# Mutating a nanobody against the toxin RelE

The target was the addiction module toxin RelE from the Parcubacteria group.

Target sequence: MRKIFPTGTFCRDVKRIVRRKRDISALYEIIEYLRIGKDIRLTSRPHKLQGKYEGCWECHIESDWILVWEYEDGGIVLARTGSHADLFE

Starting nanobody, numbered sequentially rather than by an antibody scheme: QVQLVESGGGLVQAGGSLRLSCGASGTIKGLFYMGWYRQASGKQRELVASIYYDVFKVYADSVKGRFTISRDNAKNTVYLQMNSLKPEDTAVYYCKALRIEGGSLEDYWGQGTQVTVSS

Computed backbone of the complex, before any changes:
């Protein structure tokens, strides 16, 4: 069991997702899987990031919807969420 | 199995307030998400507010600053305090909850409660 630590930037990203009328429950499903330690390799294709988000992981919530997080001391820091353009451009 | 029951809807004049309740019963362990949605006549259902455990709350832009979601852990109940109500808030309000059991996502919806805001 891991603790979840949403960043201020993540919270702002979530507001954008809601404005775009995306299904926020899909995001929380994946976050809950991360919290309980469920393997998401088959459903969400997690992988480590390089460059700008070195040390972070990303996975796919839905088409063009990414979650970025980092592990720290038994917890999970939710860094960013949104489209690839939102996060990397 | 989880049952969700909404209450607190009704008719109110613009500028008024209402408090909606959504009580969860049954196998309620592990409800990680509870949220309020609304559907106006002829429109698609939209998110109003949600809460992930007690970690963070999310609001639609149209209700930010006027509505407050909260959760009573002891009663397994989520509330929506609606202040400064406008005619555009008129809709059926639905409660949604999510649980993971045995590795599988389960989603539950209430039957809805009508909120009508007269000008």
């Amino acid at each position: 069991m891991r603790k979840i630590f949403p960043t201020g930037t993540f919270c702002r990203d979530v507001k954008r997702i809601v404005r775009r009328k995306r299904d926020i429950s899909a995001l929380y499903e994946i976050i809950e899987y991360l919290r309980i330690g469920k393997d998401i390799r088959l459903t969400s294709r997690p992988h480590k990031l390089q460059g700008k988000y070195e040390g972070c992981w990303e996975c796919h919530i839905e088409s063009d919807w990414i979650l970025v997080w980092e592990y720290e001391d038994g917890g999970i820091v939710l860094a960013r969420t949104g489209s690839h353009a939102d996060l990397f451009e | 199995q989880v049952q969700l029951v909404e209450s607190g809807g009704g008719l109110v004049q613009a500028g008024g307030s209402l408090r909606l309740s959504c009580g969860a019963s049954g196998t309620i362990k592990g409800l990680f998400y509870m949220g309020w949605y609304r559907q106006a006549s002829g429109k698609q259902r939209e998110l109003v507010a949600s809460i992930y455990y007690d970690v963070f709350k999310v609001y639609a832009d149209s209700v930010k600053g006027r509505f407050t979601i909260s959760r009573d852990n002891a009663k397994n109940t989520v509330y929506l305090q609606m202040n400064s109500l406008k005619p555009e808030d008129t809709a059926v309000y639905y409660c949604k909850a999510l649980r993971i059991e045995g590795g599988s996502l389960e989603d539950y919806w209430g039957q809805g409660t009508q909120v009508t805001v007269s000008s």

All structures and binding outcomes described here were computed, not measured.

## Round 1: Y33K

With Y33K, binding was predicted to be severely compromised. In CDR1, the binder's tyrosine had rested against I24, S25 and Y28 of a target helix. The mutant could not be placed reliably, perhaps because a flexible, charged lysine was a poor substitute for a broad aromatic surface.

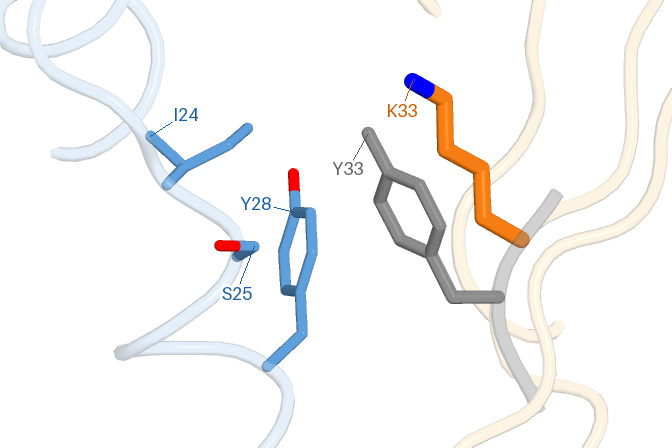
Y33K beside target I24, S25 and Y28, with the old side chain gray, the new one orange and target residues blue. The close-ups each come from a single predicted structure, whose polar contacts are dashed; the text goes by what most predictions agree on, which may be fewer bonds.

## Round 2: Y52M

The Y52M mutant looked like a large step backward in the predictions. Binder Y52, in CDR2, had touched target Y28 and I31 and hydrogen-bonded to E32. Methionine reached the same residues without the hydrogen bond, and binder Y33 lost contact with target I24 and S25. Nonpolar bulk alone seemed insufficient.

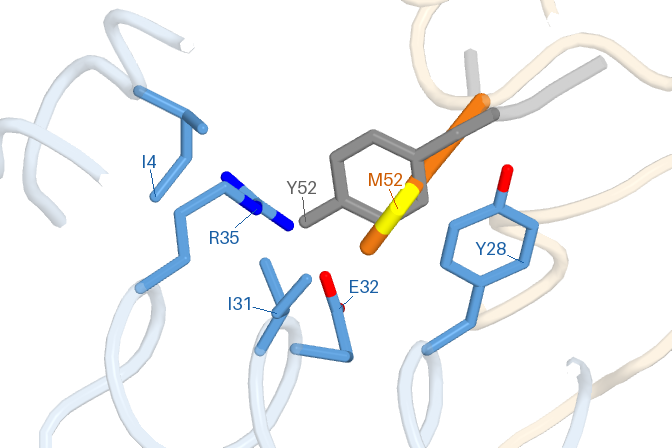
Y52M among target Y28, I31 and E32.

## Round 3: Y52I

Carrying Y52I, the binder was greatly impaired in predicted binding relative to the running best. No dependable bound structure emerged. Short, branched isoleucine offered neither a ring nor a hydroxyl for target E32, which may explain the loss.

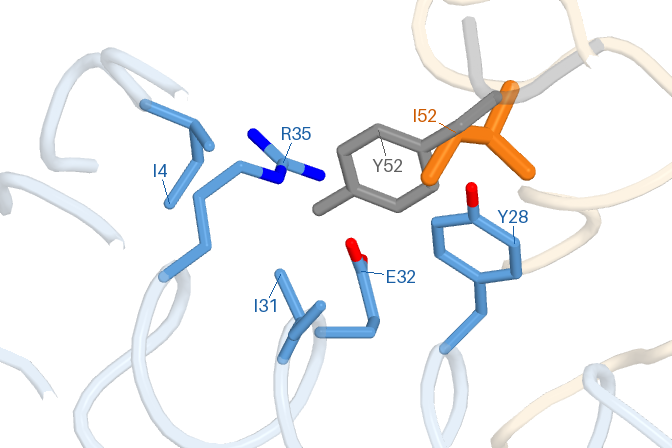
Y52I among target Y28, I31 and E32.

## Round 4: S50G

S50G was expected to compromise binding severely. This CDR2 serine had only grazed target I24 and Y28, yet the mutant had no reliable placement. Such light contacts did not explain the result, although glycine may have loosened the backbone leading to binder Y52.

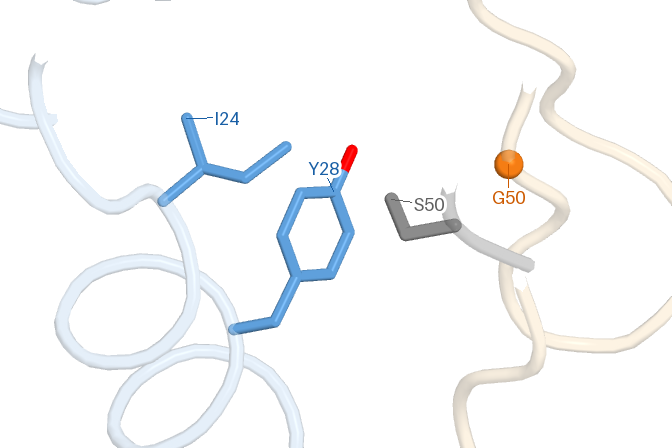
S50G near target I24 and Y28.

## Round 5: L105M

The L105M mutant looked like a wash in predicted binding. In CDR3, methionine kept leucine's contact with target E29 and also reached target Y33, while binder K96 gained a salt bridge to target D23. The added contacts brought no evident benefit, and the starting design remained the running best.

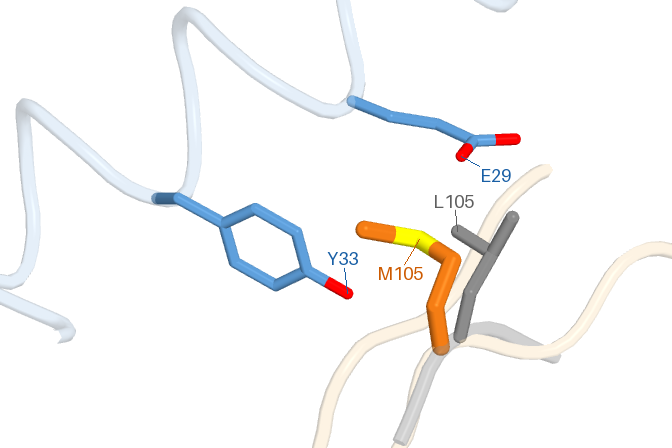
L105M beside target E29 and Y33.

## Round 6: Y53S+Y59V

Carrying Y53S+Y59V, the binder was essentially unchanged in predicted binding. In CDR2, serine gave up Y53's packing and hydrogen bonds with target E32 and R35, and valine lost Y59's faint touch on target V18. Binder V55 gained target I4, while binder Y33 lost target I24. Y53 thus appeared dispensable despite its contacts, although the pair was not kept.

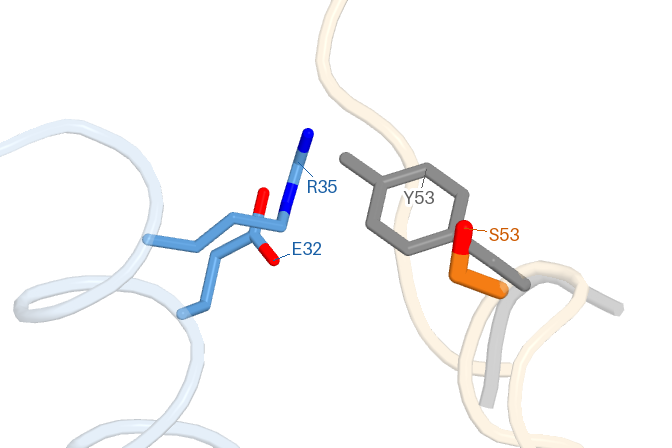
Y53S beside target E32 and R35.

## Round 7: V55Y+K96H

With V55Y+K96H, binding was predicted to be compromised. The larger side chain at CDR2 position 55 moved from target P6 to I4, and histidine in CDR3 lost K96's hydrogen bond to target S25. Despite gains elsewhere, including a hydrogen bond from binder S50 to target Y28, binder Y33 and L47 both let go of target I24. Either mutation could have unsettled the fit.

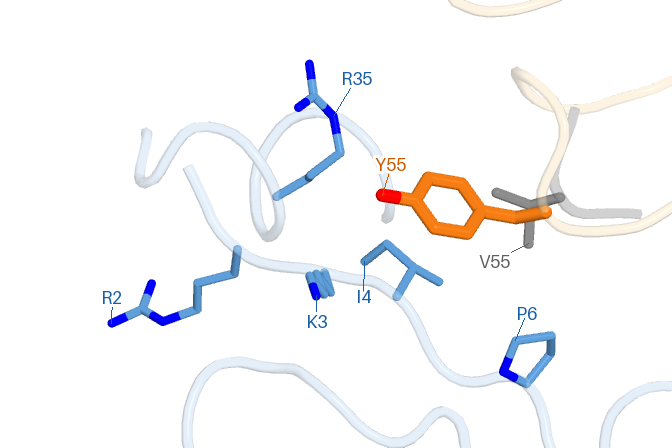
V55Y near target I4, P6 and R35.

## Round 8: L98R+I100E

In the predictions, L98R+I100E looked like a major setback. In CDR3, L98 had lain against target S25, and I100 against target E32, Y33 and I36. The mutant gave no trustworthy complex. Both mutations put charge where nonpolar side chains had packed, and glutamate may have repelled target E32, but their effects were not separated.

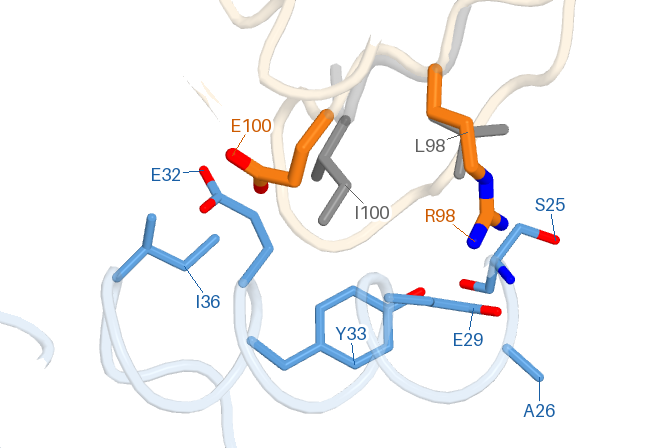
L98R+I100E laid onto the earlier design's pose, near target S25, E32, Y33 and I36.

## Round 9: F56I+L105I

Carrying F56I+L105I, the binder was improved in predicted binding and became the running best. In CDR2, I56 retained phenylalanine's contacts with target P6 and Y28 but lost F10. In CDR3, I105 kept target E29 and added target Y33, while binder Y52 newly reached target I4. The compact, branched side chains may have seated the loops better, though neither could be credited alone.

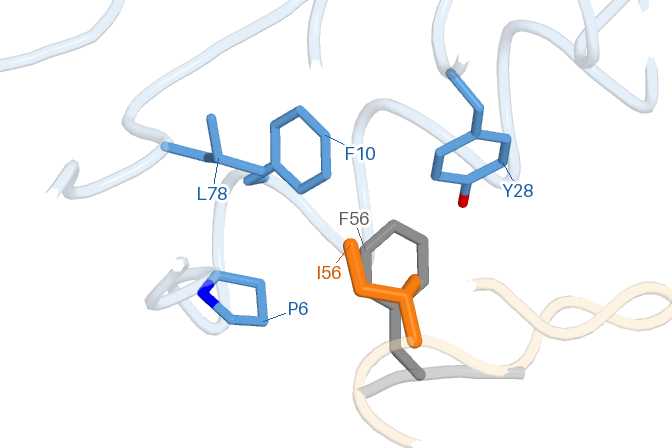
F56I among target P6, F10, Y28 and L78.

## Round 10: Y53L

Adding Y53L was predicted to improve binding, and it joined F56I+L105I in the running best. Leucine stayed against target R35 but gave up tyrosine's hydrogen bonds and its contact with target E32. The contacts alone did not explain the gain. Possibly leucine suited the nonpolar stem of arginine, while the lost hydrogen bonds had been worth little in competition with water.

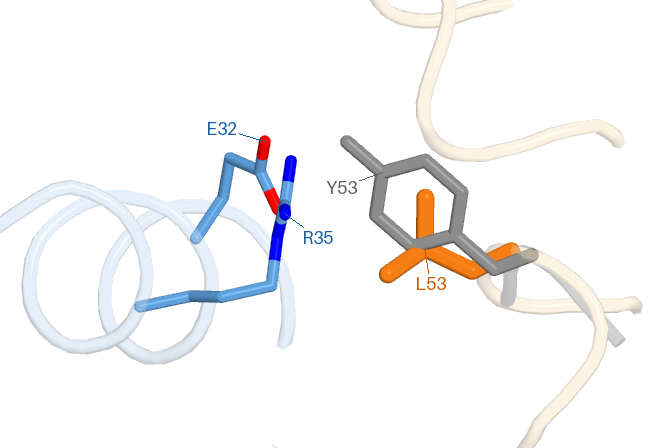
Y53L beside target E32 and R35.

## Round 11: Y52F+G103L

The Y52F+G103L mutant looked like a step backward in computed binding. Phenylalanine preserved packing with target I4, Y28 and I31 but could not hydrogen-bond to E32. In CDR3, where glycine had only brushed the target, L103 met target K38 and made a backbone hydrogen bond to target Y33. The missing hydroxyl may have outweighed these gains, or leucine may have carried its own cost.

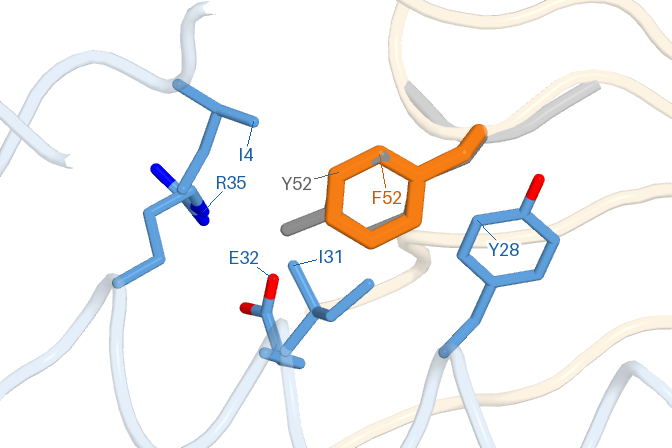
Y52F among target I4, Y28, I31 and E32.

## Round 12: Y52F+V55I

Carrying Y52F+V55I, the binder was impaired in predicted binding relative to the running best. F52 again lacked the hydrogen bond to target E32, and this time also lost target I4. I55 touched target P6 just as valine had. Suspicion therefore fell on Y52F, the mutation shared with the previous round.

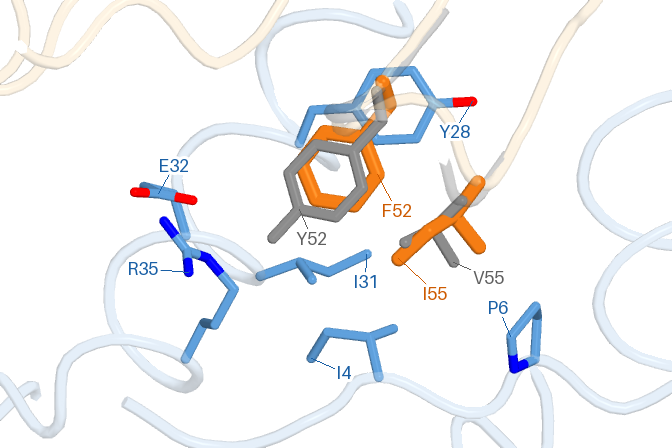
Y52F+V55I near target I4, P6, Y28, I31 and E32.

## Round 13: Y52H+I56L

With Y52H+I56L, binding was expected to be badly compromised. Binder Y52 and I56 had both leaned on target Y28, and the mutant could not be positioned with confidence. Histidine may have been too short to reach target E32, and leucine's different branching may have fitted poorly beside target P6. Their separate effects remained unknown.

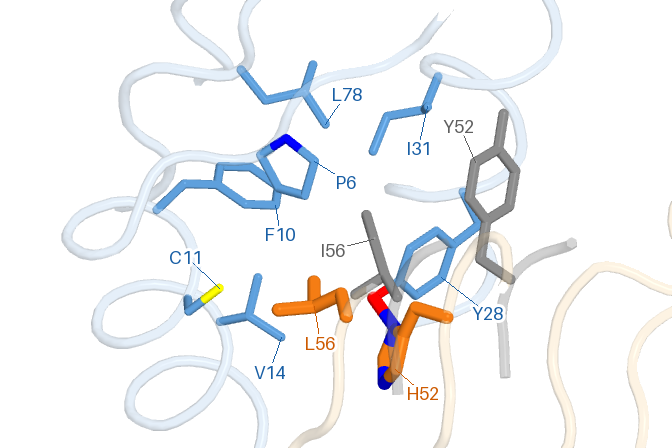
Y52H+I56L among target P6, F10, Y28 and I31.

## Round 14: V55I

By itself, V55I looked neutral in the predictions and was not kept. Isoleucine sat against target P6 as valine had, and its extra carbon found no new partner. This pointed further to Y52F as the source of the loss in round 12.

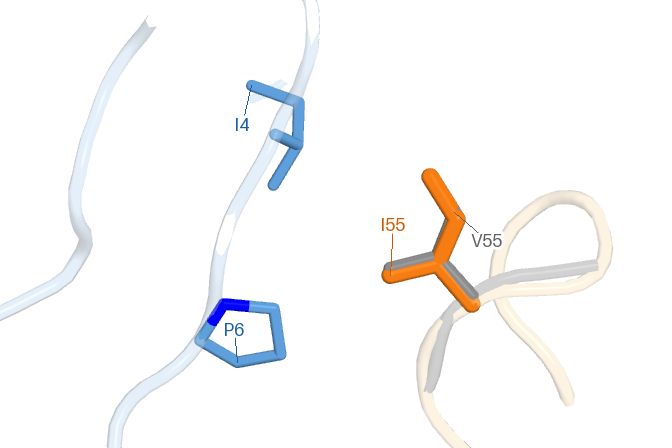
V55I beside target I4 and P6.

## Round 15: Y52F

Carrying Y52F as its only new mutation, the binder was impaired in predicted binding. The ring still met target I4, Y28 and I31, but the hydrogen bond to target E32 was gone. Because the side chains differed only by a hydroxyl, this was the clearest evidence that the bond mattered in the models.

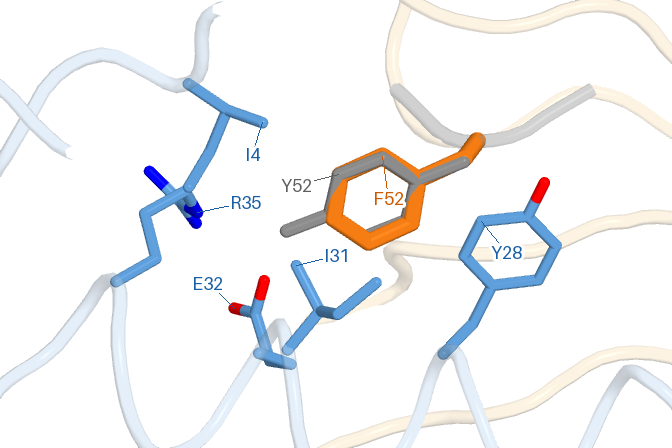
Y52F beside target I4, Y28, I31 and E32.

## Round 16: F32H+Y33S

F32H+Y33S was predicted to compromise binding. In CDR1, histidine kept phenylalanine's contact with target E32, lost E29 and hydrogen-bonded to R35. Serine kept tyrosine's contact with target Y28 but lost S25. Among other shifts, binder S50 gained a hydrogen bond to target Y28, and binder E46 lost its salt bridge to target K21. The new polar contacts apparently did not repay the loss of aromatic surface.

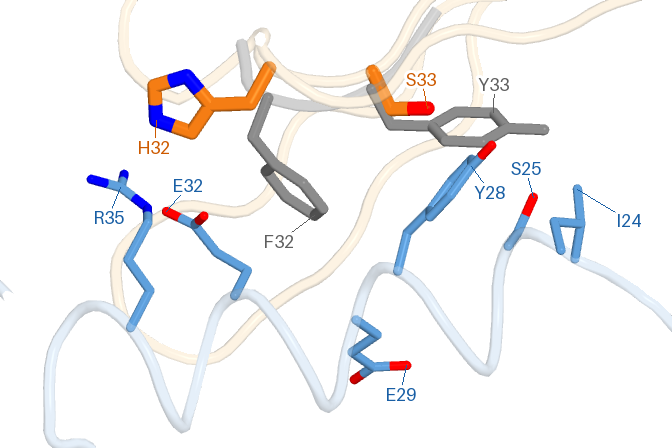
F32H+Y33S near target S25, Y28, E29, E32 and R35.

## Round 17: I28T

The I28T mutant looked like a wash in predicted binding and was not kept. Neither isoleucine nor threonine at this CDR1 position made lasting contact with the target, which probably explained the tolerance.

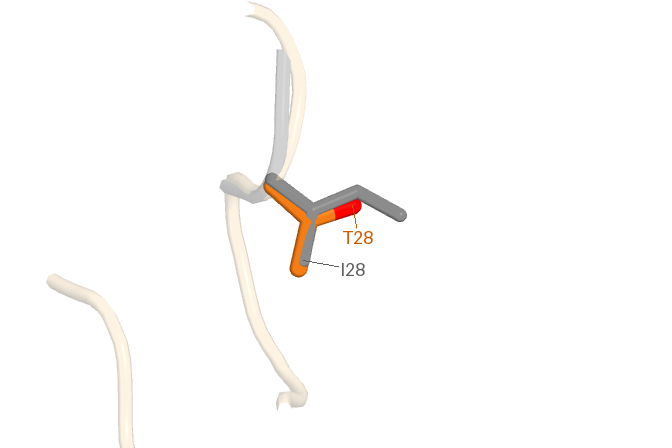
I28T, with no target residue close enough to be drawn.

## What the predictions favored against RelE

The best design overall carried Y53L+F56I+L105I. It was predicted to bind far better than the starting nanobody, and its interface was modelled with confidence.

Final sequence: QVQLVESGGGLVQAGGSLRLSCGASGTIKGLFYMGWYRQASGKQRELVASIYLDVIKVYADSVKGRFTISRDNAKNTVYLQMNSLKPEDTAVYYCKALRIEGGSIEDYWGQGTQVTVSS

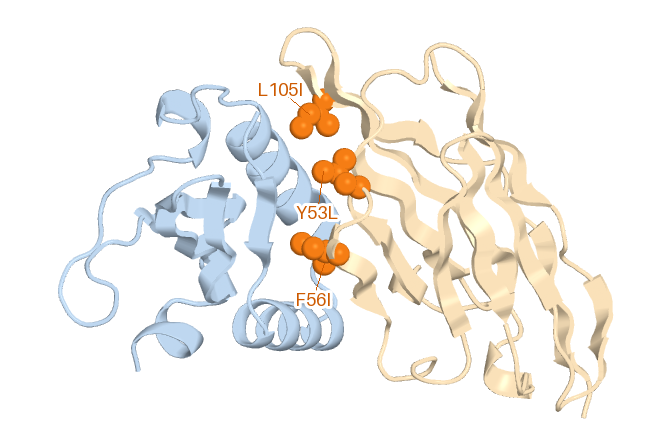
The final complex, with the target pale blue, the binder pale orange and the side chains of Y53L+F56I+L105I as orange spheres.

The predictions favored a binder that covered the target helix from I24 to I36 with aromatic and aliphatic side chains. The clearest preference was tyrosine at binder position 52, with its ring against target I4, Y28 and I31 and its hydroxyl bonded to E32. Every variant that replaced it fared worse. Binder Y33 and S50 were also worth preserving, as probably were F32, L98 and I100, although these were changed only in pairs.

Around that core, the predictions favored medium-sized nonpolar residues: leucine at binder position 53 against target R35, and isoleucines at 56 and 105, tested together, against target P6 and Y28 and target E29 and Y33, respectively. Binder position 55 accepted valine or isoleucine. Binder L47 and V58 covered target V14, V18 and I24, and binder E46 and D61 formed salt bridges to target K21 and R19, but none of these was mutated.

The changes to avoid, on these predictions, were charge at binder packing positions 33, 98 and 100, glycine at 50, smaller polar replacements for the CDR1 aromatics, and the combination V55Y+K96H. Extra contacts did not reliably help, and hydrogen bonds differed in value: those of binder Y53 could be given up, whereas that of Y52 appeared worth keeping.